# Editing a nanobody against a tetratricopeptide repeat protein

The surface this nanobody covers is a helical patch near the C-terminal end of the target sequence, which comes from a *Proteus mirabilis* tetratricopeptide repeat protein. Aromatic rings, leucines and alanines lie there alongside polar side chains.

Target: VKQDYHNAFLWSQKAAEQGEALAQLRLGNLYYDGQGVKQDYHNAFLWTQKAAEQGEALAQLRLGNLYYDGQGVKQDYHNAFLWFQKAAE

Starting nanobody: QVQLVESGGGLVQAGGSLRLSCVVSGSISSRYIMGWYRQAPGKQRELVAAISSDGVTFYVDSVKGRFTISKDNAKKTVYLQMNSLKPEDTADYFCNLGLRDNLAFRVWGQGTQVTVSS

Predicted complex (target, then binder):
């Protein structure tokens, strides 16, 4: 339901702003899909990057894909492969 | 279900060439990354080169211009052509398969030894 997605966005935003890596990943995904918030690849990139820099492996994989596909960030295969490698560690 | 089998290693003089092969058995997703890693005695395993299912390649600086990664989809094989080999290239070489859409999926081969004599 539309209202349930917006509430999920607000809760994820609150936790993400407090620095919780999994919440930052969830917020990035909500921006990527446009669920509970208008789709915004740039914000998807920024929040996914924060989670990846905290060591969250799934966020590192998704950050690699954002660079690979050029979504919310200029396409950069070199950075994509570096983040794919880090996610595999 | 997915297995990787490396071959093509051996002893070669400095300046020589070898071609490594990695044959994939089983079914894989269309969004894969395959790579060659190497491990010298007493050192950590390190990435050498990688190739995506789309054919995008990546090389570490120490092998750029000397090594070429390629694939043959019909044979389900990834190759590493190693030219201008140096003694510091001596290592066990391992093939790796991962997926861009599934963090948990990762497969390693058993390795093939490359020894470069001076």
């Amino acid at each position: 339901v539309k209202q349930d997605y917006h509430n999920a966005f607000l809760w994820s935003q609150k936790a993400a702003e407090q620095g919780e890596a999994l919440a930052q990943l969830r917020l990035g995904n909500l921006y990527y899909d446009g669920q509970g918030v208008k789709q915004d690849y740039h914000n998807a990139f920024l929040w996914t990057q924060k989670a990846a820099e905290q060591g969250e492996a799934l966020a590192q994989l998704r950050l690699g894909n954002l660079y690979y596909d050029g979504q919310g960030v200029k396409q950069d295969y070199h950075n994509a492969f570096l983040w794919f490698q880090k996610a595999a560690e | 279900q997915v297995q990787l089998v490396e071959s093509g290693g051996g002893l070669v003089q400095a300046g020589g060439s070898l071609r490594l092969s990695c044959v994939v058995s089983g079914s894989i997703s269309s969004r894969y990354i395959m790579g060659w890693y190497r491990q010298a005695p007493g050192k950590q395993r390190e990435l050498v080169a990688a190739i995506s299912s789309d054919g995008v390649t990546f090389y570490v600086d120490s092998v750029k211009g000397r090594f070429t990664i390629s694939k043959d989809n019909a044979k389900k094989t990834v190759y590493l052509q190693m030219n201008s080999l140096k003694p510091e290239d001596t290592a066990d070489y391992f093939c790796n398969l991962g997926l861009r859409d599934n963090l948990a999926f990762r497969v390693w081969g058993q390795g093939t030894q490359v020894t470069v004599s001076s």

All structures and binding outcomes here are computed predictions, not assay measurements. Numbering runs sequentially along each chain, and residues belong to the nanobody unless marked as the target's.

At the start, Ile33 in CDR1 and Ala50, Val56 and Phe58 in CDR2 surround target Phe81. Ser52 and Asp54 hydrogen-bond to target Tyr68, while CDR3 contributes Arg100, Leu103 and Arg106. Each variant is built on the incumbent, the best design so far, and its edits carry forward only if it improves on that design.

## 1. p.Asp54Asn and p.Arg100Gly

With p.Asp54Asn and p.Arg100Gly, computed binding goes down sharply. In the incumbent, Arg100 hydrogen-bonds to target Asn65, lies against target Tyr68 and Phe84, and forms a salt bridge with target Asp69. Losing that side chain is a plausible cause, but the variant cannot be placed reliably, and position 54 changes too.

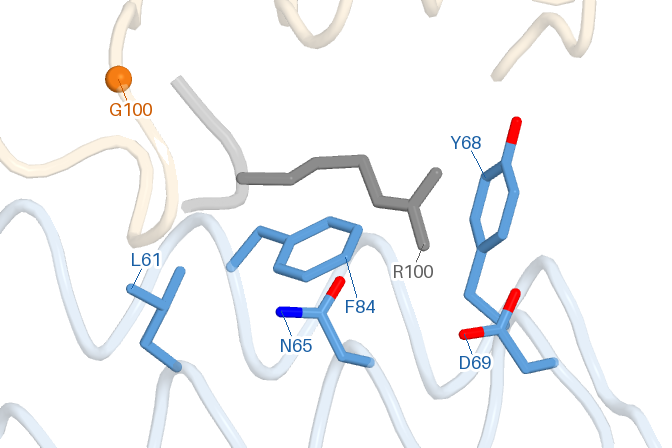
The p.Arg100Gly edit, overlaid on the incumbent's pose near target Asn65, Tyr68 and Asp69, with the old side chain gray, the new residue orange and target residues blue. Each close-up shows one of several predicted models, with close polar atoms joined by dashes; some don't hold up in repeat predictions, and the text doesn't count them.

## 2. p.Asp54Glu and p.Leu99Asn

Computed binding goes up with p.Asp54Glu and p.Leu99Asn, making this the incumbent. The longer Glu54 keeps the hydrogen bond to target Tyr68, and Asn99 only grazes target Leu61, as leucine did. Leu103 loses its contact with target Leu61. Nothing in these contacts clearly explains the gain.

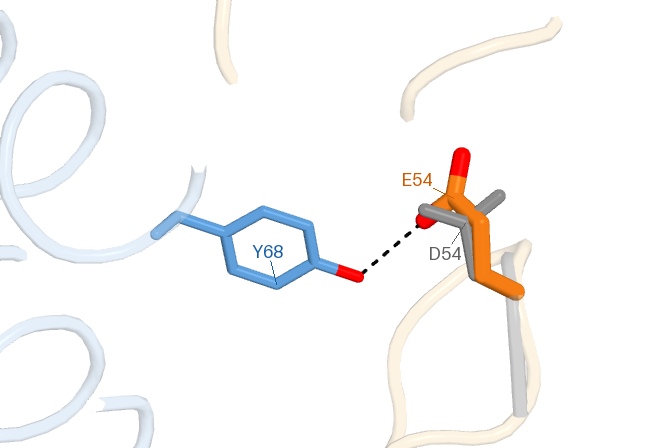
The p.Asp54Glu edit beside target Tyr68.

## 3. p.Leu103Ala

The edit p.Leu103Ala leaves computed binding about level. Leucine rests against target Ala57, Leu58 and Ala87, whereas alanine meets target Leu58 and Leu61. Arg106 gains hydrogen bonds to the backbone of target Ala87 and Ala88, which may offset the smaller hydrophobic surface.

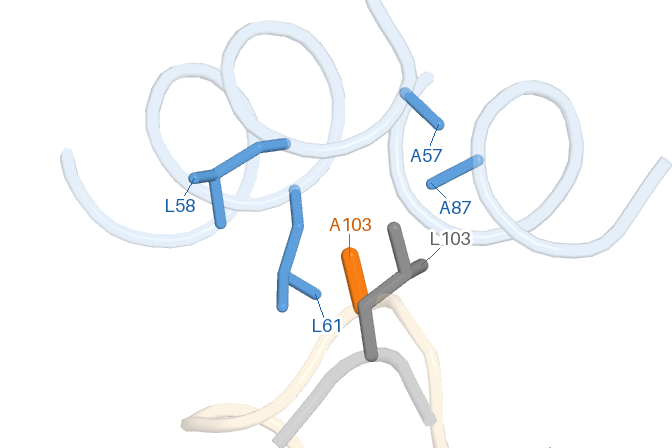
The p.Leu103Ala edit among target Ala57, Leu58, Leu61 and Ala87.

## 4. p.Asp101Ser

After p.Asp101Ser in CDR3, computed binding goes down. Aspartate only brushes target Leu61 and Asn65, and serine brushes just the former. Such light contact explains little, so aspartate may matter through its charge or the loop's shape.

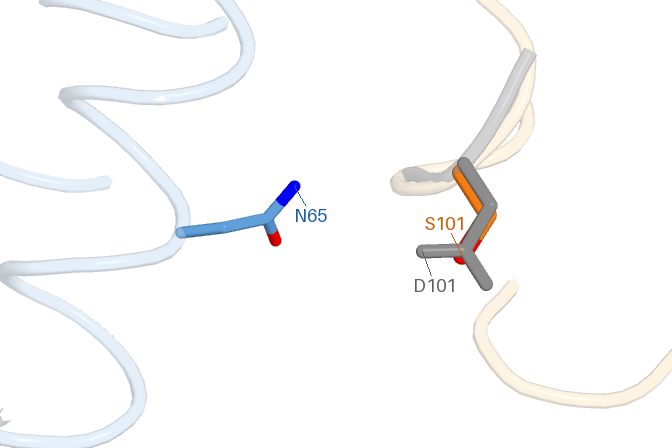
The p.Asp101Ser edit near target Asn65.

## 5. p.Val56Leu and p.Arg100Lys

Pairing p.Val56Leu with p.Arg100Lys sends computed binding far down. No dependable pose emerges. Lysine keeps the charge but lacks arginine's flat, hydrogen-bonding guanidinium group, while leucine adds bulk where Val56 meets target Tyr77 and Phe81. Either could be responsible.

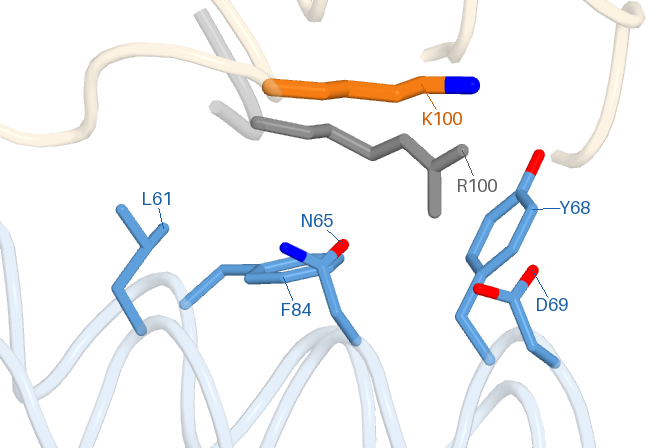
The p.Arg100Lys edit, overlaid on the incumbent's pose near target Asn65, Tyr68 and Phe84.

## 6. p.Glu54Asp and p.Arg100Met

Computed binding goes down steeply with p.Glu54Asp and p.Arg100Met. Asp54 still bonds to target Tyr68. Met100 stays against target Tyr68 and Phe84 and keeps the backbone hydrogen bond to target Asn65, but the side-chain bond disappears. Arg31 picks up target Asn65 and Asp69, apparently without making up for the two edits.

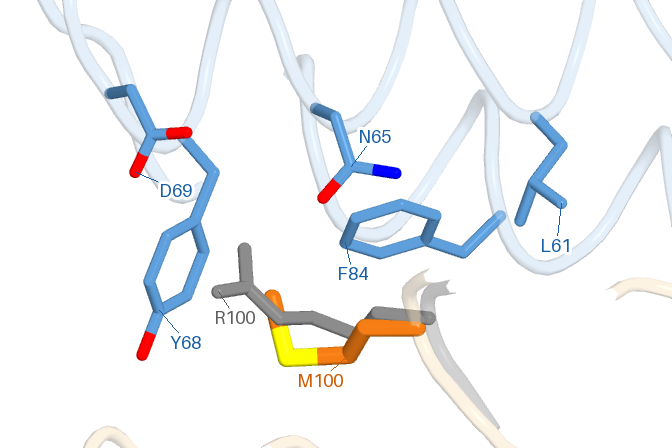
The p.Arg100Met edit with target Asn65, Tyr68, Asp69 and Phe84.

## 7. p.Ile33Thr and p.Phe58Tyr

Together, p.Ile33Thr and p.Phe58Tyr bring computed binding down. Thr33 keeps target Phe81 but loses target Phe84, and Tyr58 no longer reaches target Leu82. Arg100 also loses its side-chain bond to target Asn65. Both edits add hydroxyls, which may suit this hydrophobic patch poorly.

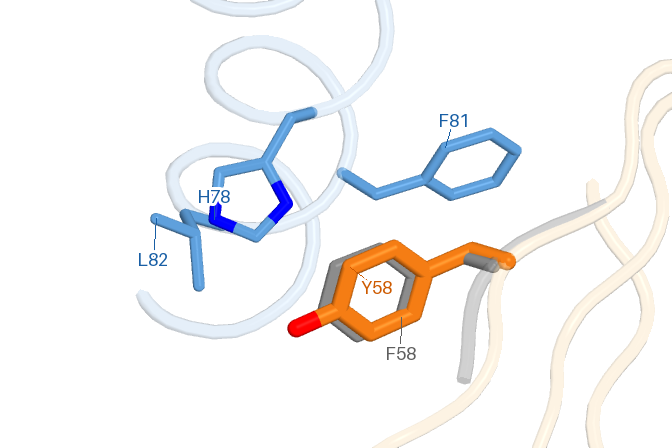
The p.Phe58Tyr edit beside target His78, Phe81 and Leu82.

## 8. p.Phe58Trp and p.Asn102Met

With p.Phe58Trp and p.Asn102Met, computed binding goes down. Tryptophan retains phenylalanine's partners and adds a hydrogen bond to target His78, while position 102 only skims target Leu61 either way. The contacts leave the decline unexplained.

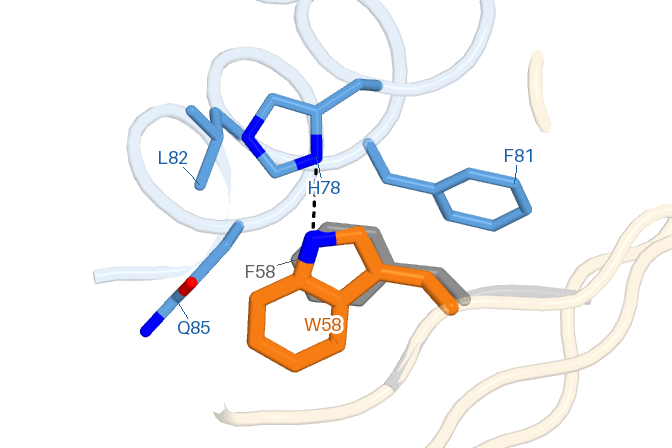
The p.Phe58Trp edit with target His78, Phe81, Leu82 and Gln85.

## 9. p.Leu103Phe and p.Arg106Phe

Computed binding holds roughly steady under p.Leu103Phe and p.Arg106Phe. Phe103 trades target Leu58 for target Leu61, Phe106 sits on target Ala88 as arginine did, and Arg31 gains a salt bridge to target Asp69. This end of CDR3 seems tolerant of different side chains.

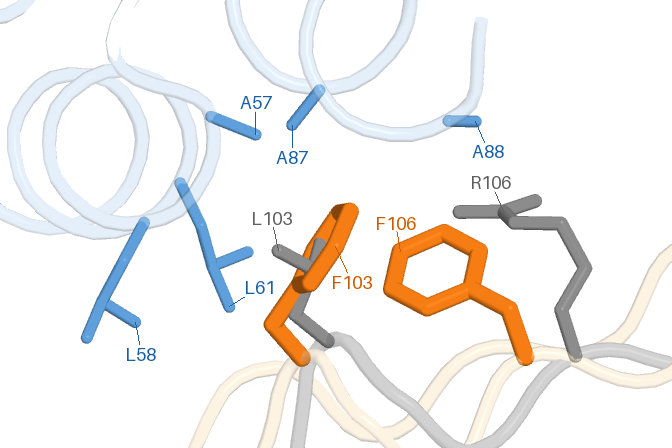
The p.Leu103Phe and p.Arg106Phe edits near target Leu58, Leu61 and Ala88.

## 10. p.Phe58Val and p.Asn99Asp

Combining p.Phe58Val and p.Asn99Asp drives computed binding far down. Val58 touches target Tyr77 and Phe81 but gives up target His78 and Leu82. Val56 comes off target Phe81, and Tyr37 replaces Leu47 against target Gln85. Disturbed packing may be the cause, though Asp99 also adds a charge at the fringe of the interface.

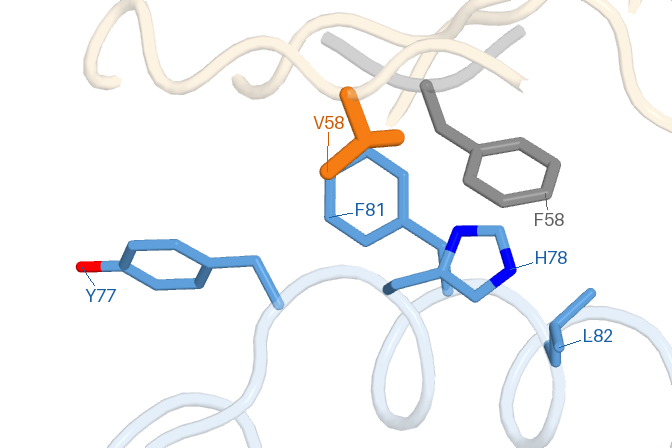
The p.Phe58Val edit among target Tyr77, His78, Phe81 and Leu82.

## 11. p.Phe58Ile and p.Leu103Ile

Computed binding goes down with p.Phe58Ile and p.Leu103Ile. Like valine, Ile58 meets target Tyr77 and Phe81 while losing target His78 and Leu82, and Leu47 again leaves target Gln85. Ile103 adds target Leu61 to its neighbors. A branched side chain at 58 seems a poor substitute for the flat ring.

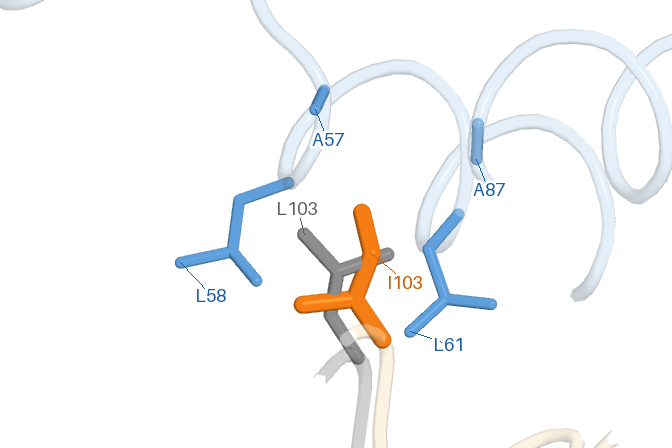
The p.Leu103Ile edit beside target Ala57, Leu58, Leu61 and Ala87.

## 12. p.Gly98Leu

With p.Gly98Leu in CDR3, computed binding goes up, and the variant becomes the incumbent. Glycine makes no lasting contact, but leucine reaches target Leu61 and Phe84, probably filling a hydrophobic gap. Leu103 also regains target Leu61, and Arg106 bonds to the backbone of target Ala87. Because the edit comes alone, the gain can be assigned to it.

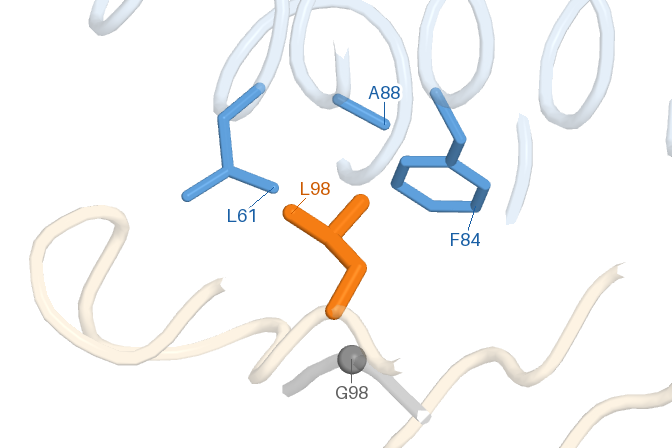
The p.Gly98Leu edit with target Leu61, Phe84 and Ala88.

## 13. p.Thr57Gln and p.Phe58Leu

The pair p.Thr57Gln and p.Phe58Leu takes computed binding down. Gln57 loses threonine's faint touch on target Phe81. Leu58 holds target His78 and Phe81 but misses target Leu82, and Leu47 slips off target Gln85. Hydrophobicity alone may not be enough at 58.

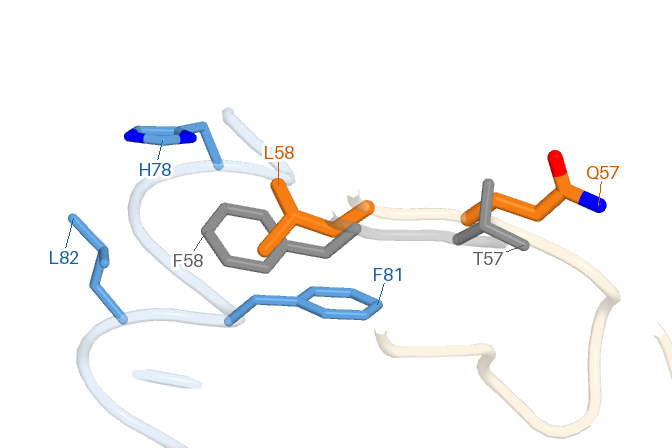
The p.Phe58Leu and p.Thr57Gln edits near target His78, Phe81 and Leu82.

## 14. p.Phe58Gly and p.Arg100Met

Under p.Phe58Gly and p.Arg100Met, computed binding goes down. Gly58 hardly reaches target Phe81. Met100 preserves arginine's packing but loses the side-chain bond to target Asn65 and the salt bridge to target Asp69, which Arg31 takes over. The contacts do not explain why the drop is milder than in variants 6 and 10.

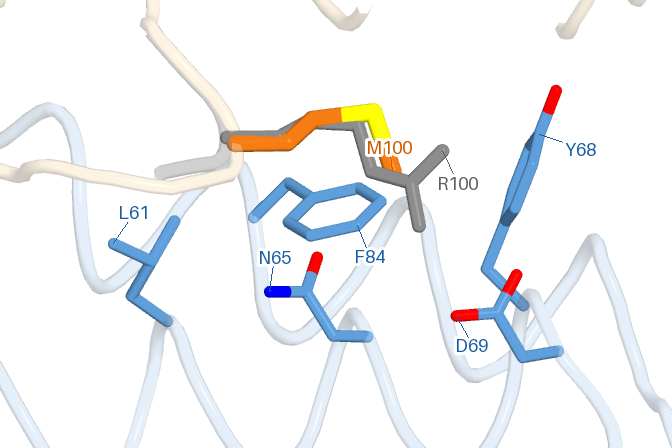
The p.Arg100Met edit beside target Asn65, Tyr68, Asp69 and Phe84.

## 15. p.Phe105Leu and p.Arg106Asn

Computed binding goes up with p.Phe105Leu and p.Arg106Asn, and both join the incumbent. Position 105 has no stable target contact before or after. Asn106 stays against target Ala88 and hydrogen-bonds to its backbone, where arginine bonded to that of target Ala87. Leu98 now reaches target Ala88 too. The short amide may fit this helix end better, although an indirect effect of Leu105 is also possible.

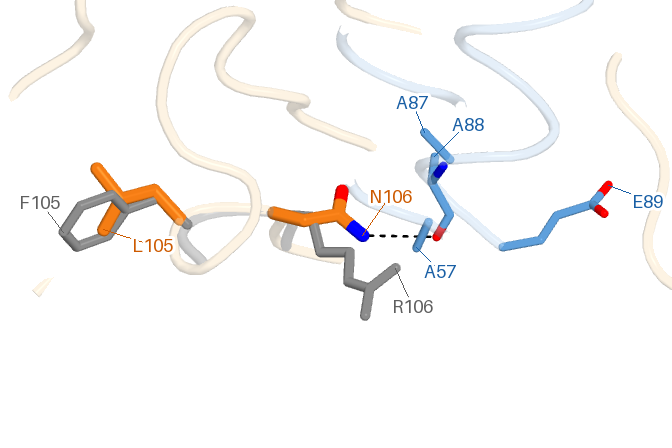
The p.Arg106Asn and p.Phe105Leu edits near target Ala57, Ala87, Ala88 and Glu89.

## 16. p.Ile33Arg and p.Arg100Lys

After p.Ile33Arg and p.Arg100Lys, computed binding goes down sharply. The variant has no trustworthy pose. Arg33 would put a charge where isoleucine meets target Phe81 and Phe84, and lysine may fail to reproduce Arg100's polar contacts. The two effects cannot be separated.

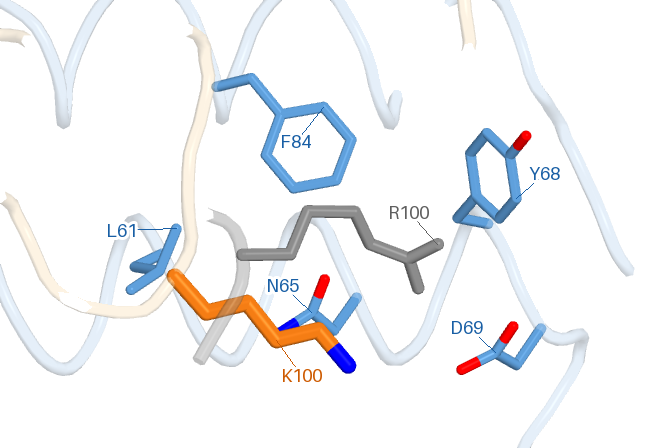
The p.Arg100Lys edit, overlaid on the incumbent's pose beside target Asn65, Tyr68 and Asp69.

## 17. p.Ser52Thr and p.Phe58Lys

With p.Ser52Thr and p.Phe58Lys, computed binding goes down. Thr52 keeps the bond to target Tyr68 and gains target Phe81, which Ile33 loses. Lys58 hydrogen-bonds to target His78 but packs only against target Phe81. The new bond may not repay the loss of the ring's broad contact.

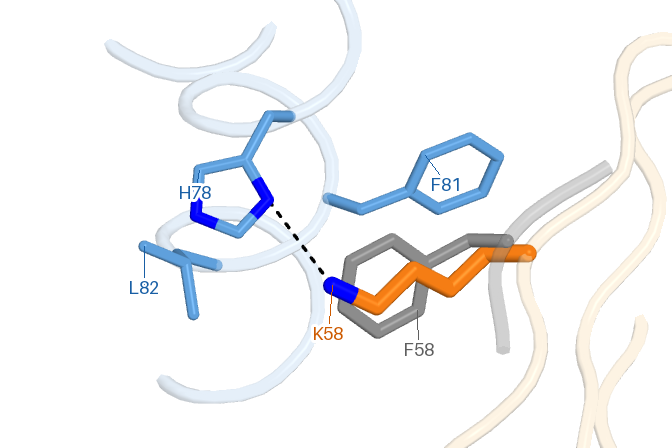
The p.Phe58Lys edit with target His78, Phe81 and Leu82.

## The final design

Variant 15 is the best overall, with computed binding far above the start and a confidently predicted interface. It carries p.Asp54Glu, p.Gly98Leu, p.Leu99Asn, p.Phe105Leu and p.Arg106Asn.

Final nanobody: QVQLVESGGGLVQAGGSLRLSCVVSGSISSRYIMGWYRQAPGKQRELVAAISSEGVTFYVDSVKGRFTISKDNAKKTVYLQMNSLKPEDTADYFCNLLNRDNLALNVWGQGTQVTVSS

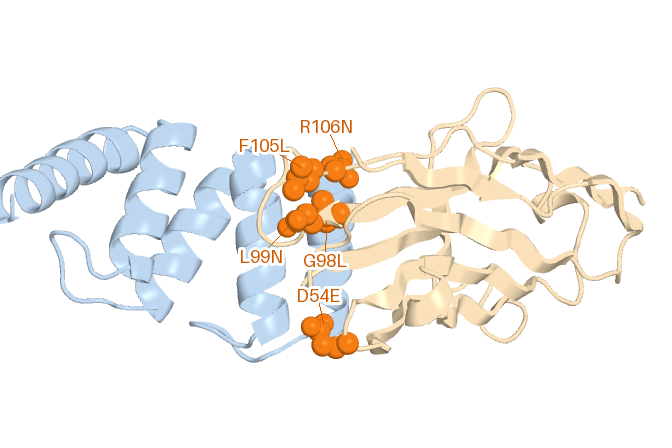
The final complex, with the target pale blue, the nanobody pale orange and side chains that differ from the start as orange spheres.

## What this target wants

The predictions favor hydrophobic cover for target Phe81, Phe84 and Leu61, supplied by Ile33, Ala50, Val56, Phe58 and Leu98. Leucine at 98 is the only gain traced to a single edit. Phenylalanine appears best at 58, spanning target His78, Phe81 and Leu82: every variant replacing it fares worse, though each carries a second edit.

On the polar side, they favor Ser52 and Glu54 bonding to target Tyr68, and arginine at 100, which combines packing with bonds to target Asn65 and Asp69. At the helix end, Asn106 and framework Trp108 hydrogen-bond to the backbone of target Ala88, while framework Tyr37 and Leu47 rest on target Gln85. Position 103 appears to accept small or large nonpolar side chains.

The predictions argue against serine at 101 and, on the evidence of paired edits, against polar side chains at 33 or replacing Phe58 or Arg100, even with close chemical relatives.